Substitutions in a minibinder against flagellar FliJ

The target was the flagellar FliJ protein of a Tissierellia bacterium.

Target sequence: MFKFRLQRILNHKEDIEKQKKEIFGALTIKLTEEEDILQAIEEERFITIKKSNIEKSTGNIVKLKYYDNYLKMLKERIERQTDVIERLKVEVEIAKLDMLDAVKETKAFEKIKEKDYEKYLYEEKKNEEKLIDSIVTFNTSTRDED

Starting binder sequence: DDDDDDDDDDDDVEDFIRRARKSRRIIRRLIRELKDLFDDGDFSPHSARALQRLARAAKRNSGGSSYRRIIRALRMLLRIIRREAAEKRRSQ

Here is the predicted structure of the unmutated complex.
């Protein structure tokens, strides 16, 4: 029966790989959420510009000042959100590198296991051939005594 | 057996080595530039941790797509660090 000597280490590497994949996945989801927020702010800014342009024809100074202040606030939100996204993108890249490293380590141990199993099968085949040879020799000797 | 001695394989290996050497020089330059910026100022702890992790990743890797990803991340981090420096000057 085949038993891989490093199986406990391989199991540990698989657990690390799973952990790194989960971290990468969670960061990717968060990045998408933050990008959706930015898109919503940008859409609000676009709509607000349109509304401000319409109000220019009416000459309502109070409304025009309101839109100007609101557009400044939206610009500041966009800048802050862009910074959040840029920092998160760095974390996503690092998480991907960590995940790829974990995958490589798991694959290295899987290759060692495959080589050990092939060696095990070769030795089993070699032992079986020795057993068959001894049975053939024994049966020939027994038959001749008849 | 004879198909293993293709001249195309030698050209591919030389191209890989050349690209790896170029990428390694770029990575070293980026890390040095980032370290110099950190020595000049007080920057966010997560930016410092990101640089440490990318430098460690560069030591673990021998080239290829990992180096391209490391270079991209270092360039993004450099932009972030330069913005932090500019924001600090405005707040002083």
């Amino acid at each position: 029966m085949f038993k891989f000597r490093l199986q406990r280490i391989l199991n540990h590497k698989e657990d690390i790989e799973k952990q790194k994949k989960e971290i990468f996945g969670a960061l990717t989801i968060k990045l998408t959420e933050e990008e959706d927020i930015l898109q919503a702010i940008e859409e609000e800014r676009f709509i607000t510009i349109k509304k401000s342009n319409i109000e220019k024809s009416t000459g309502n100074i109070v409304k025009l000042k309101y839109y100007d202040n609101y557009l400044k606030m939206l610009k500041e939100r966009i800048e802050r959100q862009t910074d959040v996204i840029e920092r998160l993108k760095v974390e996503v890249e690092i998480a991907k590198l960590d995940m790829l490293d974990a995958v490589k380590e798991t694959k290295a141990f899987e290759k060692i296991k495959e080589k050990d199993y092939e060696k095990y099968l070769y030795e089993e085949k070699k032992n079986e051939e020795k057993l068959i040879d001894s049975i053939v020799t024994f049966n020939t000797s027994t038959r001749d005594e008849d | 057996d004879d198909d293993d001695d293709d001249d195309d394989d030698d050209d591919d290996v030389e191209d890989f080595i050349r690209r790896a050497r170029k990428s390694r020089r770029i990575i070293r330059r980026l890390i040095r530039e980032l370290k110099d910026l950190f020595d000049d100022g007080d920057f966010s702890p997560h930016s410092a941790r990101a640089l440490q992790r990318l430098a460690r990743a560069a030591k673990r890797n021998s080239g290829g797509s990992s180096y391209r990803r490391i270079i991209r991340a270092l360039r993004m981090l450099l932009r972030i660090i330069r913005r932090e420096a500019a924001e600090k000057r405005r707040s002083q």

All structures and changes in binding described here were predicted by computation, and none was checked by experiment.

(1) The first mutant combined R83L and E84H in helix 3 of the starting binder, which served as the parent. Binder Arg83 had formed salt bridges with target Asp83 and Glu86, and binder Glu84 with target Arg87. The pair was predicted to be severely damaging, and the parent was kept. The mutant could not be placed reliably on the target. Loss of complementary charge was a plausible cause, although the share of each substitution was unknown.

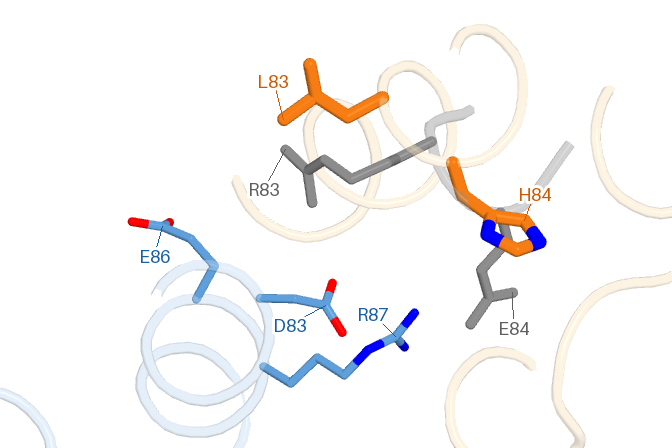
Substitutions R83L and E84H near target Asp83, Glu86 and Arg87, with old side chains in gray, new ones in orange and target residues in blue. Here and below, any dashes link polar atoms that lie close in one sampled model; some don't hold up in repeat predictions, and the text doesn't count them.

(2) N61H was made together with I80V. In the binder, loop residue Asn61 had only grazed target Asp101 and Lys104, while Ile80 in helix 3 had rested against target Glu86 and Arg87. Predicted affinity fell sharply, and neither substitution was retained. His61 lay against target Leu97 and Asp101, and Val80 kept the partners of isoleucine. The smaller valine may have filled its site less well, or the histidine ring may have disturbed the loop.

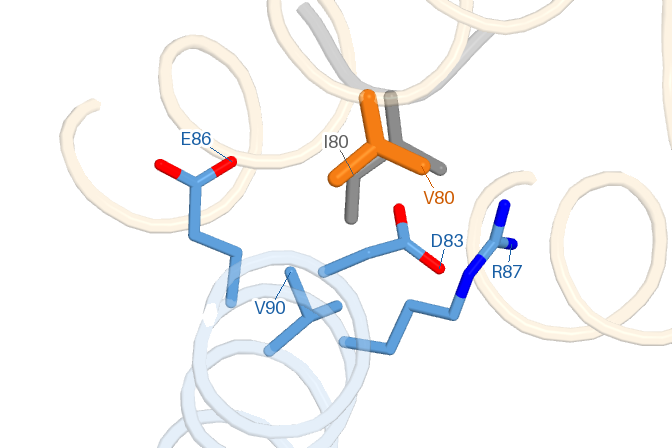
Substitution I80V, shown with target Asp83, Glu86, Arg87 and Val90.

(3) I80R replaced the same isoleucine, which had lain against target Glu86 and Arg87, with a long, positively charged residue. The modelled interface deteriorated greatly, so the parent was left as it was. No dependable binding arrangement emerged. Arginine could in principle have paired with target Glu86, but it probably fitted the space poorly and may have been repelled by target Arg87.

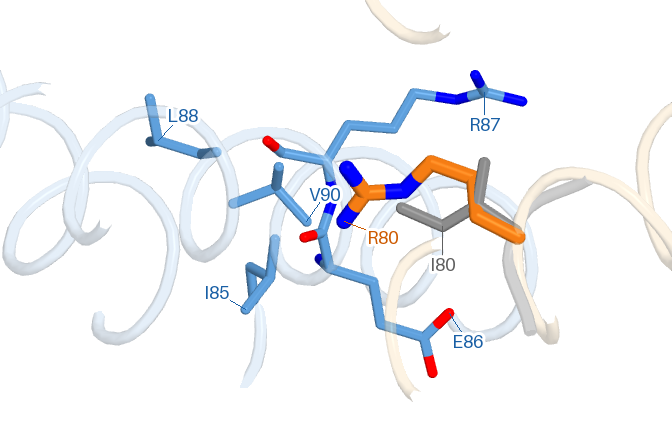
Substitution I80R laid onto the parent's pose, with target Ile85, Glu86, Arg87, Leu88 and Val90.

(4) I80L exchanged binder Ile80, the neighbour of target Glu86 and Arg87, for its isomer. Predicted binding was strongly reduced, and the mutant was discarded. Leu80 still touched both target residues, so the contacts alone did not explain the result. Leucine branches one carbon farther from the backbone than isoleucine, which suggested that the site was sensitive to shape as well as hydrophobicity.

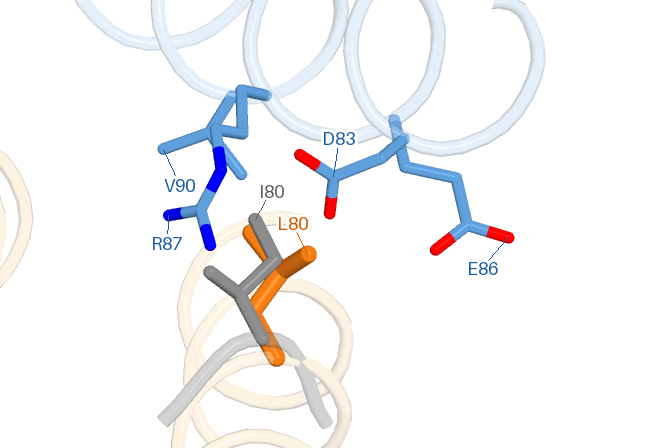
Substitution I80L, shown with target Asp83, Glu86, Arg87 and Val90.

(5) E87R reversed the charge of binder Glu87, a helix 3 residue with no persistent target contact. The substitution was predicted to be tolerated, with binding essentially unchanged, and it was not carried forward. Arg87 of the binder formed a salt bridge with target Asp83. Such a pair at the edge of an interface may contribute little, because both charges are already well solvated by water.

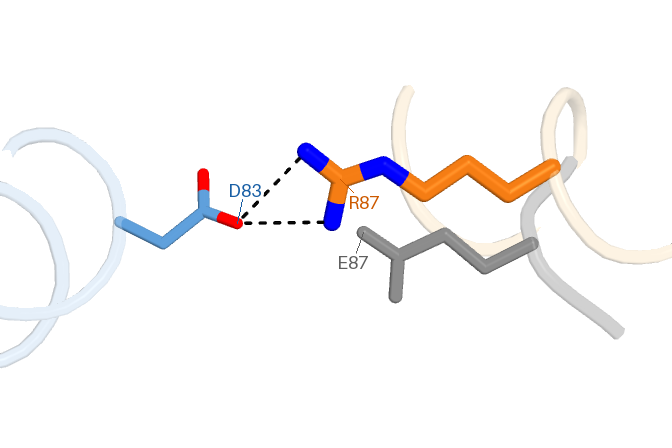
Substitution E87R, shown with target Asp83.

(6) L54F introduced an aromatic ring in helix 2, where binder Leu54 had been in hydrophobic contact with target Ile94. A large fall in affinity was predicted, and leucine was retained. The position of the mutant on the target was uncertain. The broad, rigid ring probably could not reproduce the fit of leucine against the target helix.

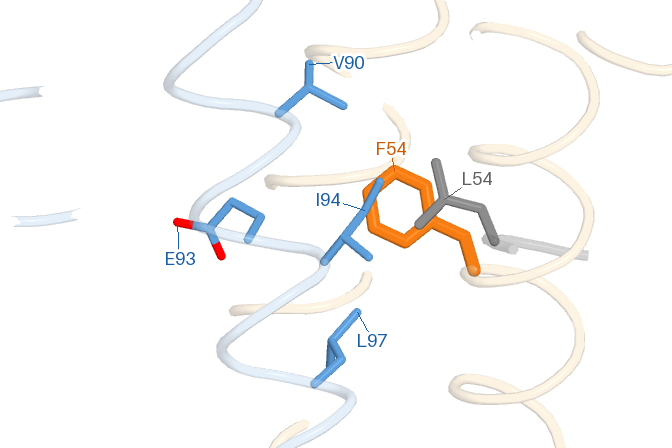
Substitution L54F, shown with target Val90, Glu93, Ile94 and Leu97.

(7) I80W placed the largest side chain at the position where binder Ile80 had met target Glu86 and Arg87. This was predicted to be highly damaging and was not kept. Modelling gave no trustworthy complex. The indole was presumably too bulky, consistent with a site that favored the particular size and shape of isoleucine.

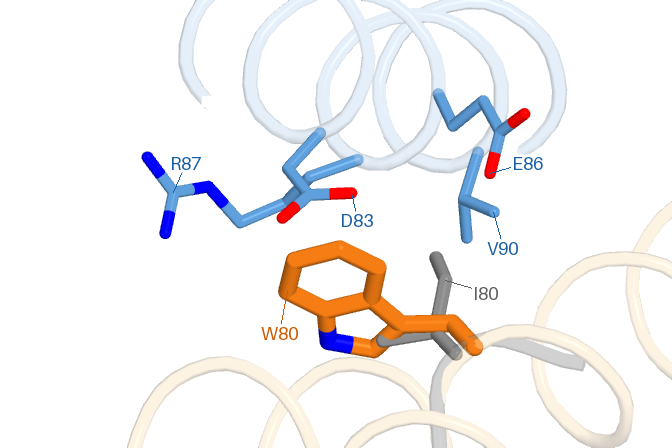
Substitution I80W, shown with target Asp83, Glu86, Arg87 and Val90.

(8) L54M put a flexible, unbranched side chain in place of binder Leu54, the partner of target Ile94. Predicted binding dropped steeply, and the starting design remained the parent. As with phenylalanine, no well-defined placement was found. Both replacements were hydrophobic, so the compact, branched shape of leucine appeared to matter, either against the target or within the binder's own fold.

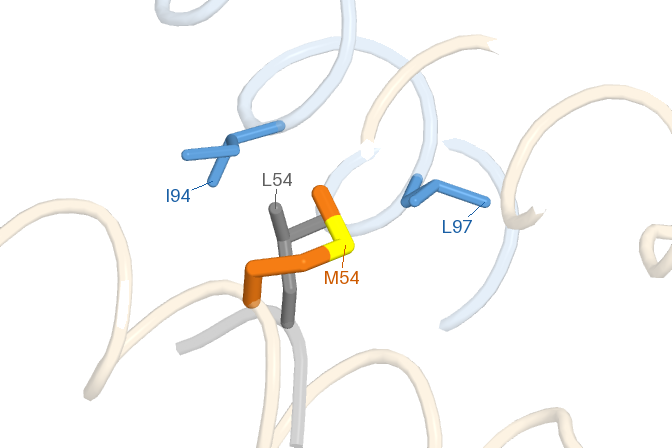
Substitution L54M, shown with target Ile94 and Leu97.

(9) S62D added a negative charge to the loop between binder helices 2 and 3, where Ser62 had made no lasting contact with the target. The modelled interface improved, and this mutant became the parent. Asp62 also lacked a steady partner, and binder Met76 lost its contact with target Glu93, so the contacts did not account for the gain. An indirect effect on the loop's conformation was possible.

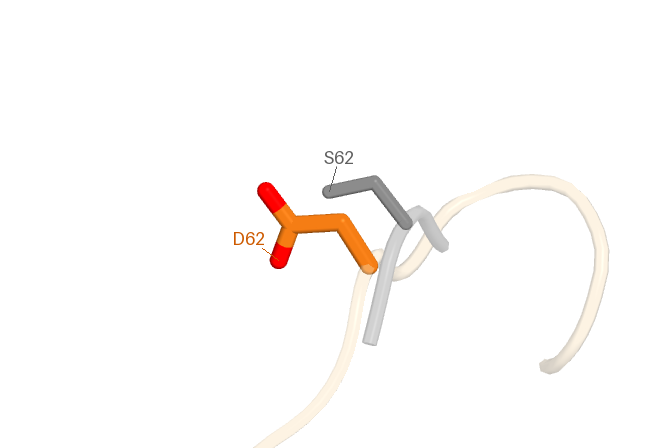
Substitution S62D, with no target residue near enough to be drawn.

(10) R60F altered binder Arg60 in helix 2, which in the new parent had lain against target Asp101 and formed a salt bridge with it. Predicted affinity fell, and the substitution was dropped. Phe60 made no consistent contact with the target. The likely reason was that an uncharged ring offered the aspartate neither an opposite charge nor a hydrogen-bond donor.

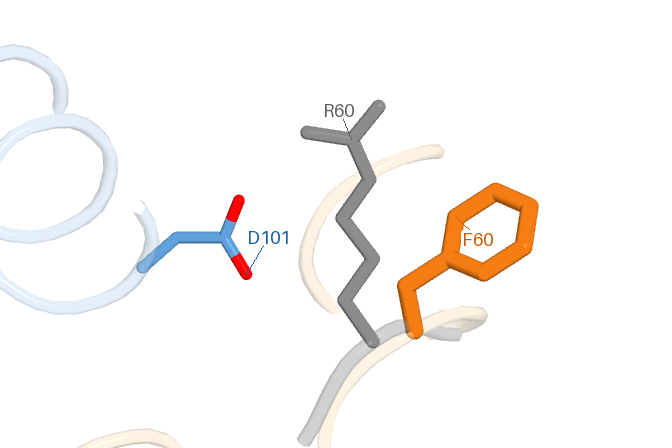
Substitution R60F, shown with target Asp101.

(11) R53H and E84S were introduced together. Binder Arg53 in helix 2 had formed salt bridges with target Glu91 and Asp98 while lying across Ile94, and binder Glu84 had paired with target Arg87. The modelled interface deteriorated markedly, and the parent was kept. His53 still touched target Ile94 and hydrogen-bonded to Asp98, but the salt bridges were gone, and Ser84 scarcely reached target Arg87. A close approach of like charges between binder Arg83 and target Arg87 also disappeared. The shorter, largely neutral side chains probably could not replace the ion pairs, though their effects were not separable.

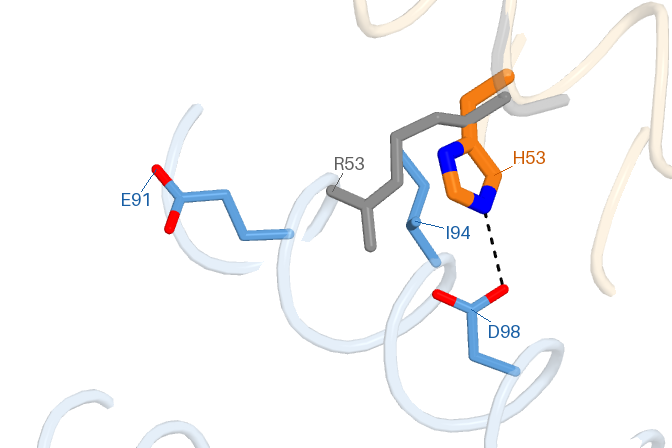
Substitution R53H, shown with target Glu91, Ile94 and Asp98.

(12) S47T added a methyl group to binder Ser47 in helix 2, which had only brushed target Arg87. The substitution was predicted to be damaging and was not adopted. Thr47 made the same marginal contact, leaving the result without a clear explanation. Branching next to the backbone may have suited this helical position less well.

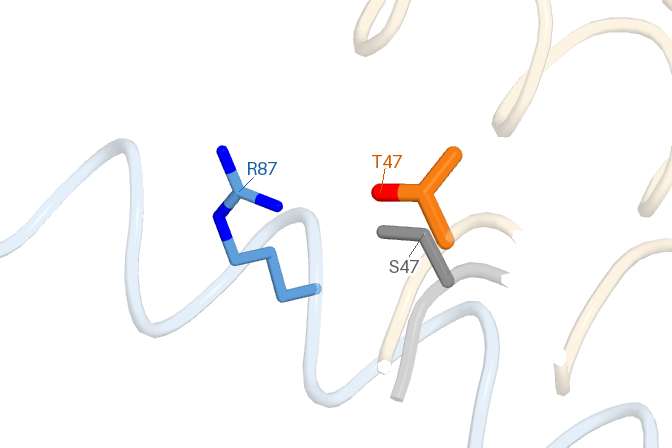
Substitution S47T, shown with target Arg87.

(13) R69I was combined with R90A, both in helix 3. Binder Arg69 had formed a salt bridge with target Glu93 and lain against Lys96 and Leu97, with its positive charge close to that of the lysine. Binder Arg90 had no regular partner. The combination was predicted to be advantageous and became the parent, with S62D retained. Ile69 nestled against target Glu93, Lys96 and Leu97, whereas Ala90 made no steady contact. Binder Ser47 and Ser66 gained hydrogen bonds to target Arg87 and Lys104, respectively, although binder Arg72 now came near the like charge of target Lys96. Nonpolar packing and relief of repulsion at position 69 may have outweighed the lost salt bridge, but neither substitution was tested alone.

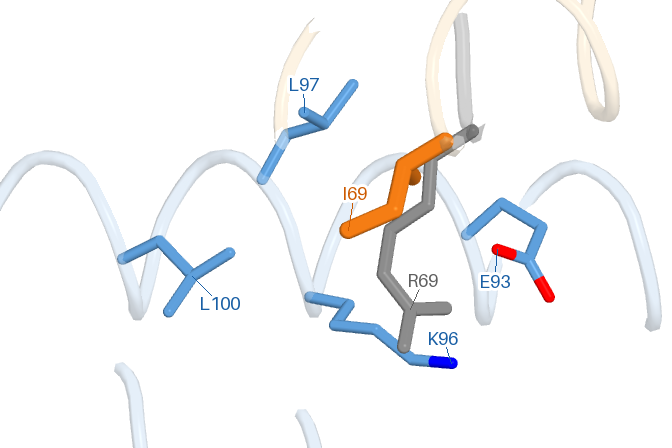
Substitution R69I, shown with target Glu93, Lys96, Leu97 and Leu100.

(14) E84Q converted binder Glu84, the salt-bridge partner of target Arg87, to its neutral amide. Predicted binding was reduced, and glutamate was kept. Gln84 had no stable contact, and target Arg87 also lost its hydrogen bond with binder Ser47 and its proximity to binder Arg83. Because glutamine is nearly the same size as glutamate, the result pointed to the negative charge, which may have held the target arginine in place.

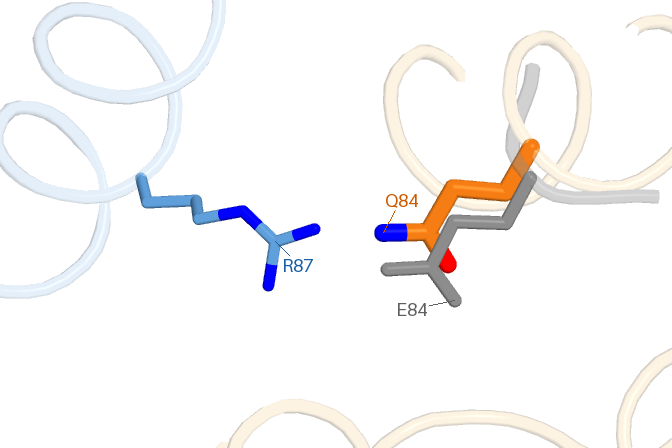
Substitution E84Q, shown with target Arg87.

(15) I69L shifted the branch point of binder Ile69, which had contacted target Glu93, Lys96 and Leu97. Predicted affinity fell substantially, and the parent was unchanged. Leu69 still met target Lys96 and Leu97 but no longer Glu93. Target Lys104 gained a hydrogen bond from binder Ser65 and lost the one from binder Asn61. Leucine apparently fitted this patch less well and may have shifted the adjoining loop.

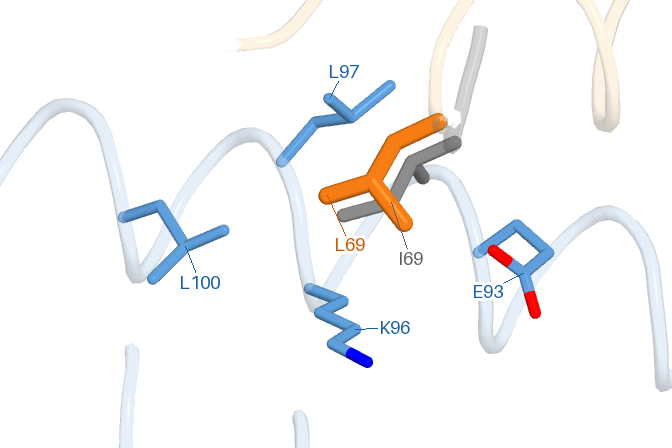
Substitution I69L, shown with target Glu93, Lys96, Leu97 and Leu100.

(16) A73M lengthened binder Ala73 in helix 3, whose methyl group had sat against target Glu93. The predicted effect was severely damaging, and alanine was retained. The mutant could not be positioned with any certainty. The helices probably approached too closely here to admit methionine.

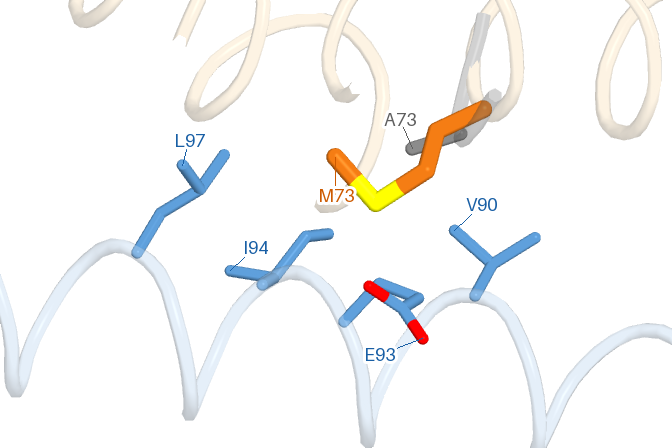
Substitution A73M, shown with target Val90, Glu93, Ile94 and Leu97.

The best design overall was mutant 13, which carried S62D, R69I and R90A. Its predicted binding was improved over the starting design, and its interface was modelled with confidence.

Final binder sequence: DDDDDDDDDDDDVEDFIRRARKSRRIIRRLIRELKDLFDDGDFSPHSARALQRLARAAKRNDGGSSYRIIIRALRMLLRIIRREAAEKRASQ

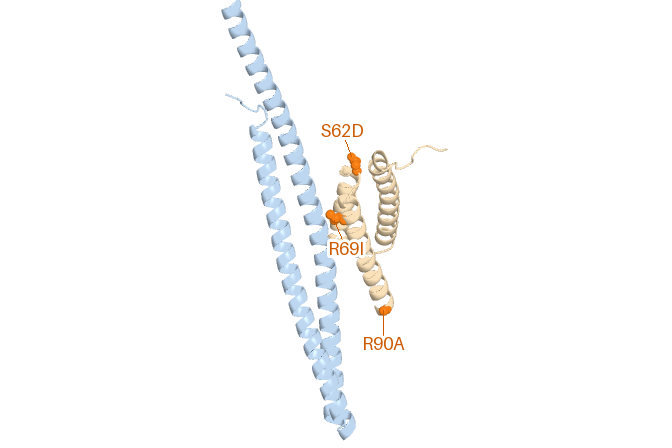
The whole final complex, with the target in pale blue, the binder in pale orange and side chains that differ from the start as orange spheres.

Overall, the predictions favored a binder that covered the helical face of FliJ from Asp83 to Lys104 with closely fitted nonpolar residues. These were binder Leu54 against target Ile94, Ile80 against target Glu86 and Arg87, Ile69 against target Glu93, Lys96 and Leu97, and the small Ala73 against target Glu93. Binder Ile70 and Met76 also contributed contacts but were not varied.

Around these, the predictions favored complementary charge. The clearest case was an acid at binder position 84 facing target Arg87. Binder Arg53 paired with target Glu91 and Asp98, and binder Arg83 with target Asp83 and Glu86, although both were replaced only in double mutants. Binder Arg72, never varied, paired with target Glu93. Arginine was preferred to phenylalanine at binder position 60, even though its bridge to target Asp101 was not among the final contacts. Small polar binder residues supplied hydrogen bonds, Ser47 to target Arg87 and Asn61 and Ser66 to target Lys104, while Asp62 was favored without a direct partner. The predictions argued against neutralizing the acid at 84, adding bulk at 47, 54, 73 or 80, and treating leucine, isoleucine and methionine as interchangeable.